# Mutations at the interface of a minibinder with bacterial dihydrofolate reductase

The starting design was a 70-residue, three-helix minibinder modelled against bacterial dihydrofolate reductase.

Target sequence: MRKLVYDVAASLDNFISHSDGSIKGFQMEGEFVNDFLERIRSYGIALMGRKTYEWGYAYGLQEGEPAYTQVNPSLMNYIFSRTLTFEPGPLIELIGENEIEFIKQLKAGEGNPIWLCGGGELAGALLEAQLIDELVIKLNPVVLGEGIRLFGSAQTPAALQLVESKSYSNGVILLRYRIQTS

Starting design: MKYLKDFSKKELRKIAREILDEFREEQERNGGKPIIDYEELMKFLKEVVEEENYDEEVLYALFFIIILIV

Modelled complex:
Amino acid sequence: MRKLVYDVAASLDNFISHSDGSIKGFQMEGEFVNDFLERIRSYGIALMGRKTYEWGYAYGLQEGEPAYTQVNPSLMNYIFSRTLTFEPGPLIELIGENEIEFIKQLKAGEGNPIWLCGGGELAGALLEAQLIDELVIKLNPVVLGEGIRLFGSAQTPAALQLVESKSYSNGVILLRYRIQTS
Amino acid sequence: MKYLKDFSKKELRKIAREILDEFREEQERNGGKPIIDYEELMKFLKEVVEEENYDEEVLYALFFIIILIV
């Protein structure tokens, strides 16, 4: 069994980005970056919605290219989209249907944890399906006032148990929660 | 001063690769480990950016390219 971990930066008012996908206002530097990159090295699988994957295009990621390979050369990427088309590669595959059942099968397998990278709508769908085991929030010292909600349009309540918290000198706070099924 | 709009994505990716290679070579000469310390990489990037007179947006773009791609 693999745990599924939503590991993402969020504003104090619970947005993961501006509406246009920009992360302007989030901290880009600090000791929390090494901690985050070490967590990336501990994951076996990365799940990304289409917009989350396409965010890399602004930085020269090519369609069909796996992300984070320099940090974790073994990280398998699954990209969830009904509109993208590209051939699978050794570390990347496009998933266009049966997303919930596919992720259930990943969780039933053996290996390192599954990293849900984003975005909000994919995270909301997985919360509703009770597939998210842990939430790791890099809480940024910013109020965005608008943007992509942490769990998108989902209206599913969930109780959380605090597992860990760590404050950084730049005002970022790491919050690790276990999501409790009710 | 060179701004983010002054570069193609291909140029930025090439520059990011060159910077990462230089950083790794410098770490090896100084007895560094194969695992990249990204706080030290950011310090190295800032030195390059200041020397080349790049805008702050270029700094963060190069950093993200290194994390995501190269």

The binder's helix 3 laid mostly hydrophobic side chains against target M28, V33, L37, W55, Y59 and Y68. Helices 1 and 2 added polar contacts, including salt bridges from binder R13 to target E65 and from binder K46 to target E29. All structures and binding outcomes here came from prediction rather than experiment. Mutations always refer to the binder.

## 1. I36→A and L68→G

Loop residue I36 only grazed target R41 and Q70. L68, in helix 3, packed against target W55, G56 and Y68 and shared a backbone hydrogen bond with that tyrosine. With both mutations made, the binder was predicted to bind worse than the starting design, which was retained.

A36 had no stable contact, G68 merely skimmed target residues 68–71, and the pose shifted. Losing the leucine probably removed a hydrophobic anchor, although neither mutation was tested alone.

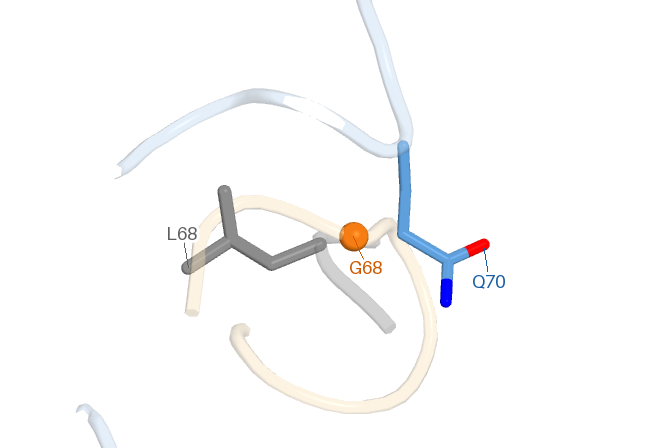
L68→G near target Q70, with the old binder superposed on the new pose (old side chain gray, new orange, target residues blue). In every panel, a dashed line is a polar contact in that particular model; the text follows the consensus of the predictions, so the two can differ.

## 2. I65→T and I69→V

In helix 3, I65 rested on target Y59, and I69 on target Y59, G60 and L61. Computationally, this mutant compared favorably with the starting design and became the best design so far.

V69 preserved the isoleucine's contacts, while T65 kept its packing and added a hydrogen bond to the backbone of target Y59. Smaller side chains may have fitted this surface more closely, but their contributions could not be separated.

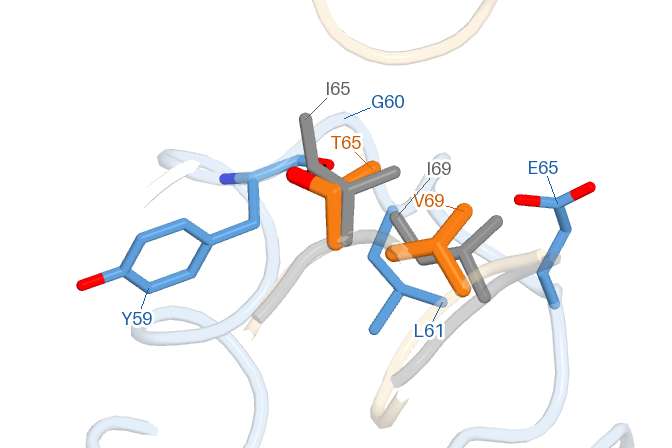
I69→V and I65→T with target Y59, G60, L61 and E65.

## 3. T65→F and I66→Q

T65 packed on target Y59 and hydrogen-bonded to its backbone, whereas neighboring I66 only brushed target Q70. Introducing the pair brought a decline in predicted binding, and it was dropped.

F65 lay on target Y59 and G60 without the hydrogen bond, and Q66 remained peripheral. Binder V69 lost contact with target Y59, suggesting that the bulky ring crowded the patch.

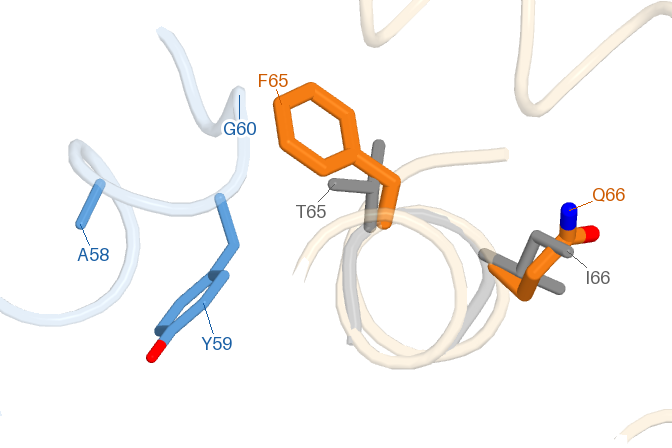
T65→F and I66→Q with target A58, Y59 and G60.

## 4. T65→L and I66→L

The same residues, bonded to target Y59 and skimming target Q70 respectively, were both changed to leucine. This combination disfavored binding in the model and was not kept.

L65 packed on target Y59 and G60, L66 stayed marginal, and binder V69 lost both of those target residues. As with phenylalanine, extra bulk at position 65 may have displaced the end of the helix.

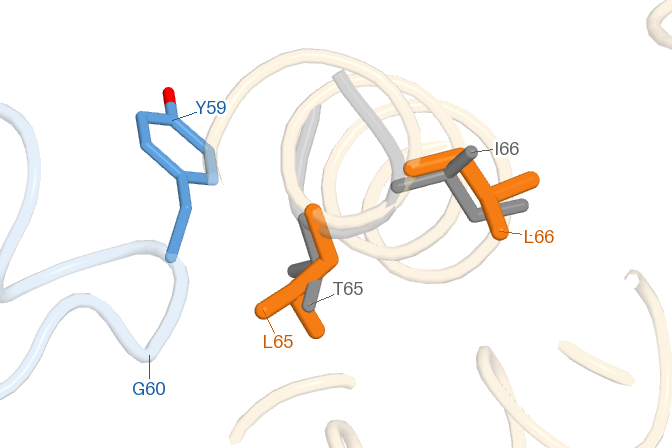
T65→L and I66→L with target Y59 and G60.

## 5. T65→L and L68→E

T65 bonded to target Y59, while L68 sat among target W55, Y59 and Y68. With these replacements, the binder was expected to bind far worse than the best design so far, and both were discarded.

L65 retained only packing. E68 kept its contacts with target Y68 and added a hydrogen bond, but no longer reached target W55 or Y59. Since mutant 4 shared T65→L and suffered less, a carboxylate in this aromatic pocket was the likely additional cost.

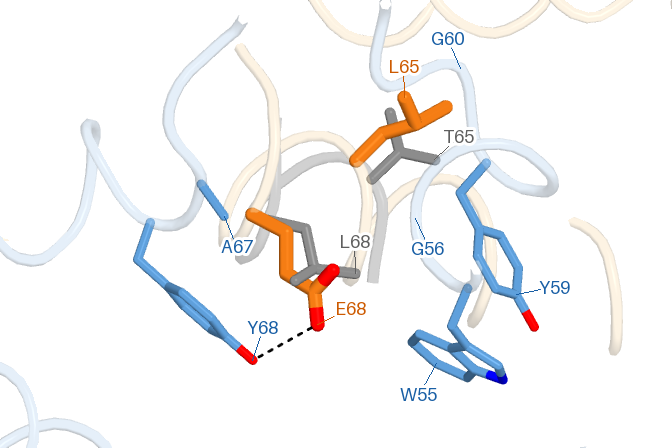
L68→E and T65→L with target W55, G56, Y59, G60, A67 and Y68.

## 6. I19→T

I19, in helix 1, had no stable target contact. The mutant's computed binding was comparable to that of the best design so far, which stayed in place. T19 was equally uninvolved, consistent with a position outside the interface.

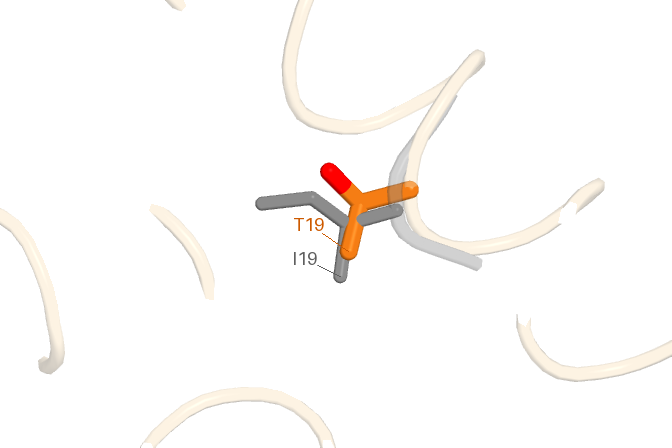
I19→T, with no target residue close enough to draw.

## 7. Y38→F

Y38, in helix 2, packed on target L37 and hydrogen-bonded to target Q70 and, through its backbone, to target N34. Introducing phenylalanine produced no real shift in predicted binding, and tyrosine was retained.

F38 lost only the bond to target Q70, so the hydroxyl appeared dispensable.

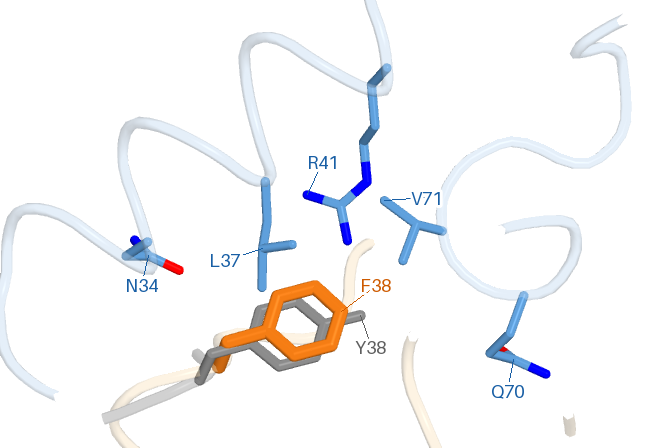
Y38→F with target N34, L37, R41, Q70 and V71.

## 8. A61→H

A61, in helix 3, packed against target Y59. Histidine here favored modelled binding, and the mutant became the best design so far.

H61 stayed on target Y59 and hydrogen-bonded to the backbone of target A58. Its polar ring plausibly supplied packing and bonding together. Binder T65 lost its packing and hydrogen bond with target Y59, so that bond was evidently not essential.

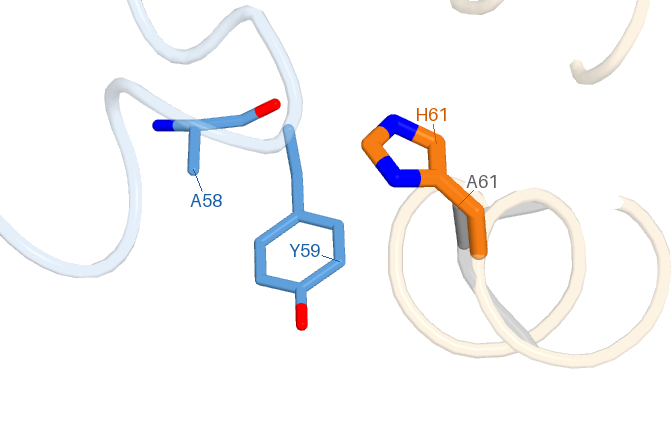
A61→H with target A58 and Y59.

## 9. N30→K, E39→V, E50→K and F64→M

N30 (helix 1) and E50 (helix 2) had no stable target contacts. E39 (helix 2) hydrogen-bonded to the backbone of target E31, and F64 (helix 3) packed on target I23, M28, W55 and Y59. With all four mutations, the binder was predicted to bind better, and it became the best design so far.

Neither lysine engaged the target. V39 packed on target G30 and E31, and M64 kept the phenylalanine's partners except I23. Removing a negative charge beside target E31 may have helped, as may methionine's flexibility, but no mutation could be credited individually.

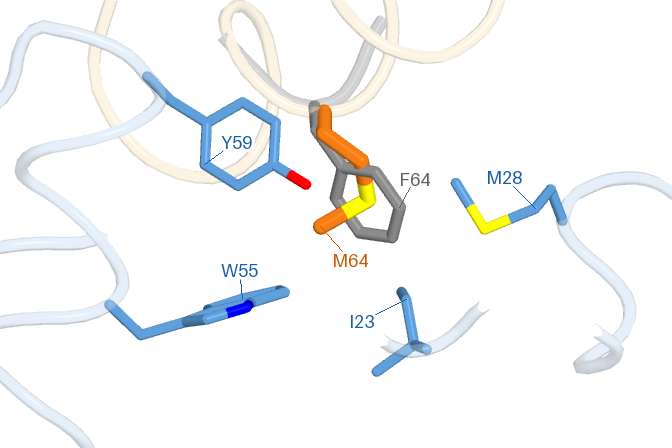
F64→M with target I23, M28, W55 and Y59.

## 10. R13→M, I36→M, F63→Y and V69→F

R13 formed a salt bridge with target E65 and bonded to the backbone of target G60, while I36 grazed target N34 and Q70. In helix 3, F63 packed on target V33, and V69 on target Y59, G60 and L61. Computationally, this mutant compared very unfavorably with the best design so far and was set aside.

M13 merely packed on target G60, M36 remained marginal, and Y63 traded target V33 for E29. F69 reached target W55 and G56, while binder L20 and R24 lost target Q70. The missing salt bridge and added bulk were both plausible causes.

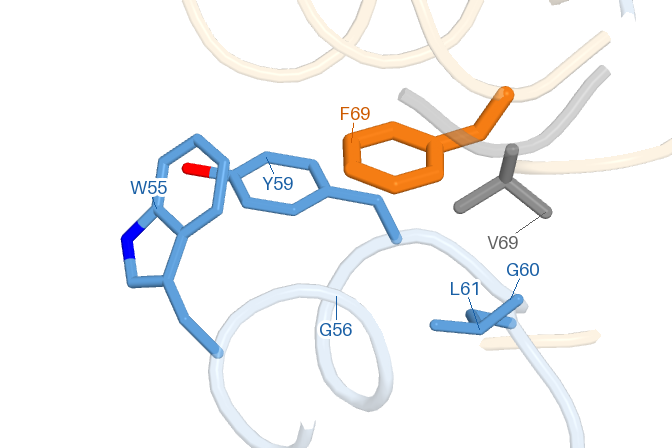
V69→F with target W55, G56, Y59, G60 and L61.

## 11. Q27→E and E28→A

Neither helix 1 residue contacted the target consistently. Introducing the pair left predicted binding essentially unchanged, and it was not adopted. Both replacements also stayed clear of the target, which probably explained the tolerance.

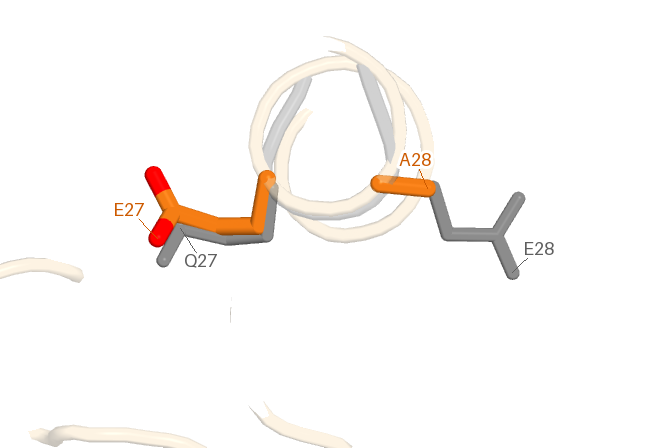
Q27→E and E28→A, with no target residue within drawing range.

## 12. V39→Q, T65→D, I66→R and L68→V

V39 packed on target G30 and E31, T65 skimmed target Y59, and the I66 backbone bonded to target Q70. L68 contacted target W55, G56, Y59 and Y68. Together, these mutations strongly disfavored predicted binding and were discarded.

The mutant could not be placed reliably on the target, so new contacts could not be assigned. Shortening the leucine and adding charges beside an aromatic patch were possible explanations.

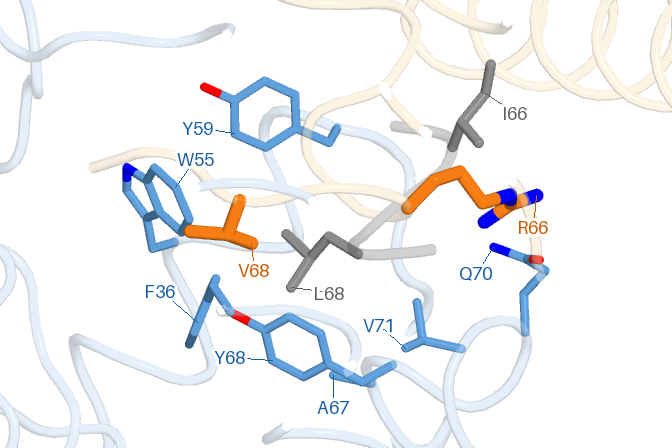
L68→V and I66→R, superposed on the earlier design's pose, with target F36, W55, Y59, A67, Y68, Q70 and V71.

## 13. I67→V

I67, in helix 3, packed on target L37 and Y68. With valine there, the binder was expected to bind about equally well, and isoleucine was kept. V67 reached the same partners, suggesting that the extra carbon contributed little.

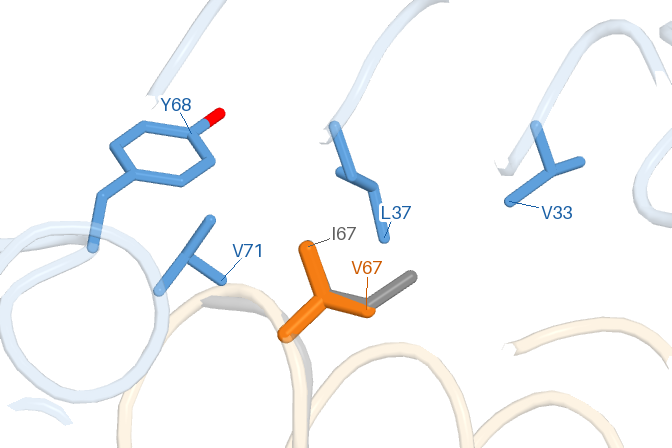
I67→V with target V33, L37, Y68 and V71.

## 14. Q27→E and K33→S

Q27 in helix 1 and K33 in the following loop lacked stable target contacts. In the calculations, the mutant bound comparably to the best design so far and did not replace it. Neither new residue engaged the target, so the altered charge apparently mattered little.

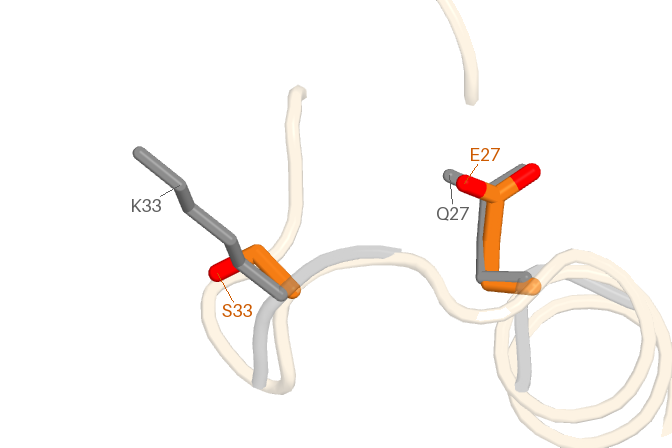
Q27→E and K33→S, with no target residue near enough to show.

## 15. D37→A, M42→R, Y60→H and V69→T

Loop residue D37 hydrogen-bonded to target N34, and M42 (helix 2) packed on target E29. Y60 (helix 3) packed on target M28 and bonded to target E29, while V69 covered target Y59, G60 and L61. Introducing these mutations lowered predicted binding, and none was carried forward.

A37 and R42 had no stable contacts, despite the arginine's potential to pair with target E29. H60 still bonded to that glutamate but lost target M28, and T69 lost target Y59. The decline may have reflected several small losses combined.

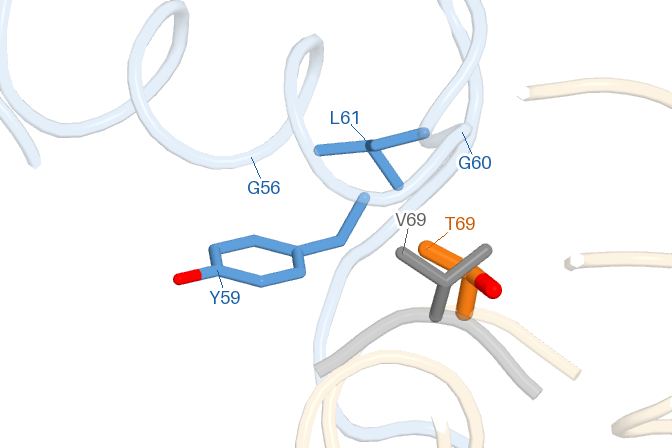
V69→T with target G56, Y59, G60 and L61.

## 16. L20→S

L20, in helix 1, packed against target Q70. Serine at this position disfavored computed binding, so leucine remained.

S20 hydrogen-bonded to target Q70, but binder Y38 and I66 lost their bonds to it. Leucine may have held the glutamine in place for those partners, a role the new bond did not replace.

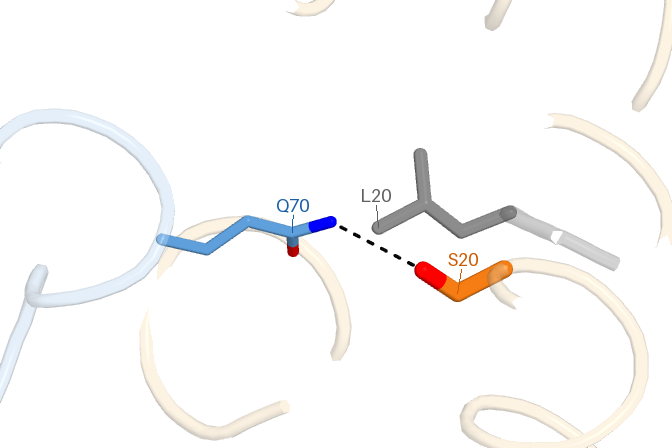
L20→S with target Q70.

## 17. E40→K

E40, in helix 2, made no stable target contact. With its charge reversed, the binder was predicted to bind about as well as before, and glutamate was retained. K40 likewise made no contact, the likely reason for the neutral result.

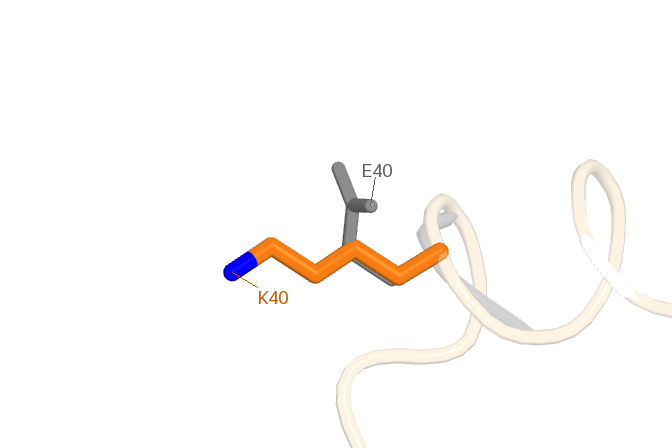
E40→K, with no target residue close enough to draw.

## The final design and the target's preferences

Mutant 9 was the best overall, carrying N30→K, E39→V, E50→K, A61→H, F64→M, I65→T and I69→V. It was predicted to bind far better than the starting design, with a confidently modelled interface.

Final design: MKYLKDFSKKELRKIAREILDEFREEQERKGGKPIIDYVELMKFLKEVVKEENYDEEVLYHLFMTIILVV

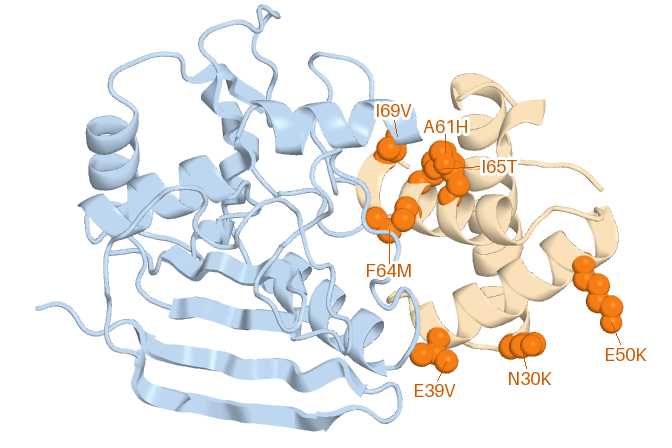
The final complex, with the target pale blue, the binder pale orange and side chains differing from the start as orange spheres.

The predictions favored a binder whose helix 3 covered target M28, W55, Y59 and Y68 with moderately sized hydrophobic side chains: methionine at 64, isoleucine or valine at 67, leucine at 68 and valine at 69. Along target A58 and Y59, they favored histidine at binder position 61 and a small residue such as threonine at 65. At the rim, they favored binder L20 against target Q70. The best design also paired binder R13 with target E65, Y60 and K46 with target E29, F63 with target V33, and V39 with target G30 and E31, although these contacts were not tested individually. Binder position 38 accepted tyrosine or phenylalanine, and positions 19, 27, 28, 33 and 40 tolerated the changes tried.

The predictions argued against exchanging binder L20 for a small polar residue. On the evidence of combined mutations, they also disfavored shrinking or charging binder L68, enlarging positions 65 or 69, and removing the R13 salt bridge.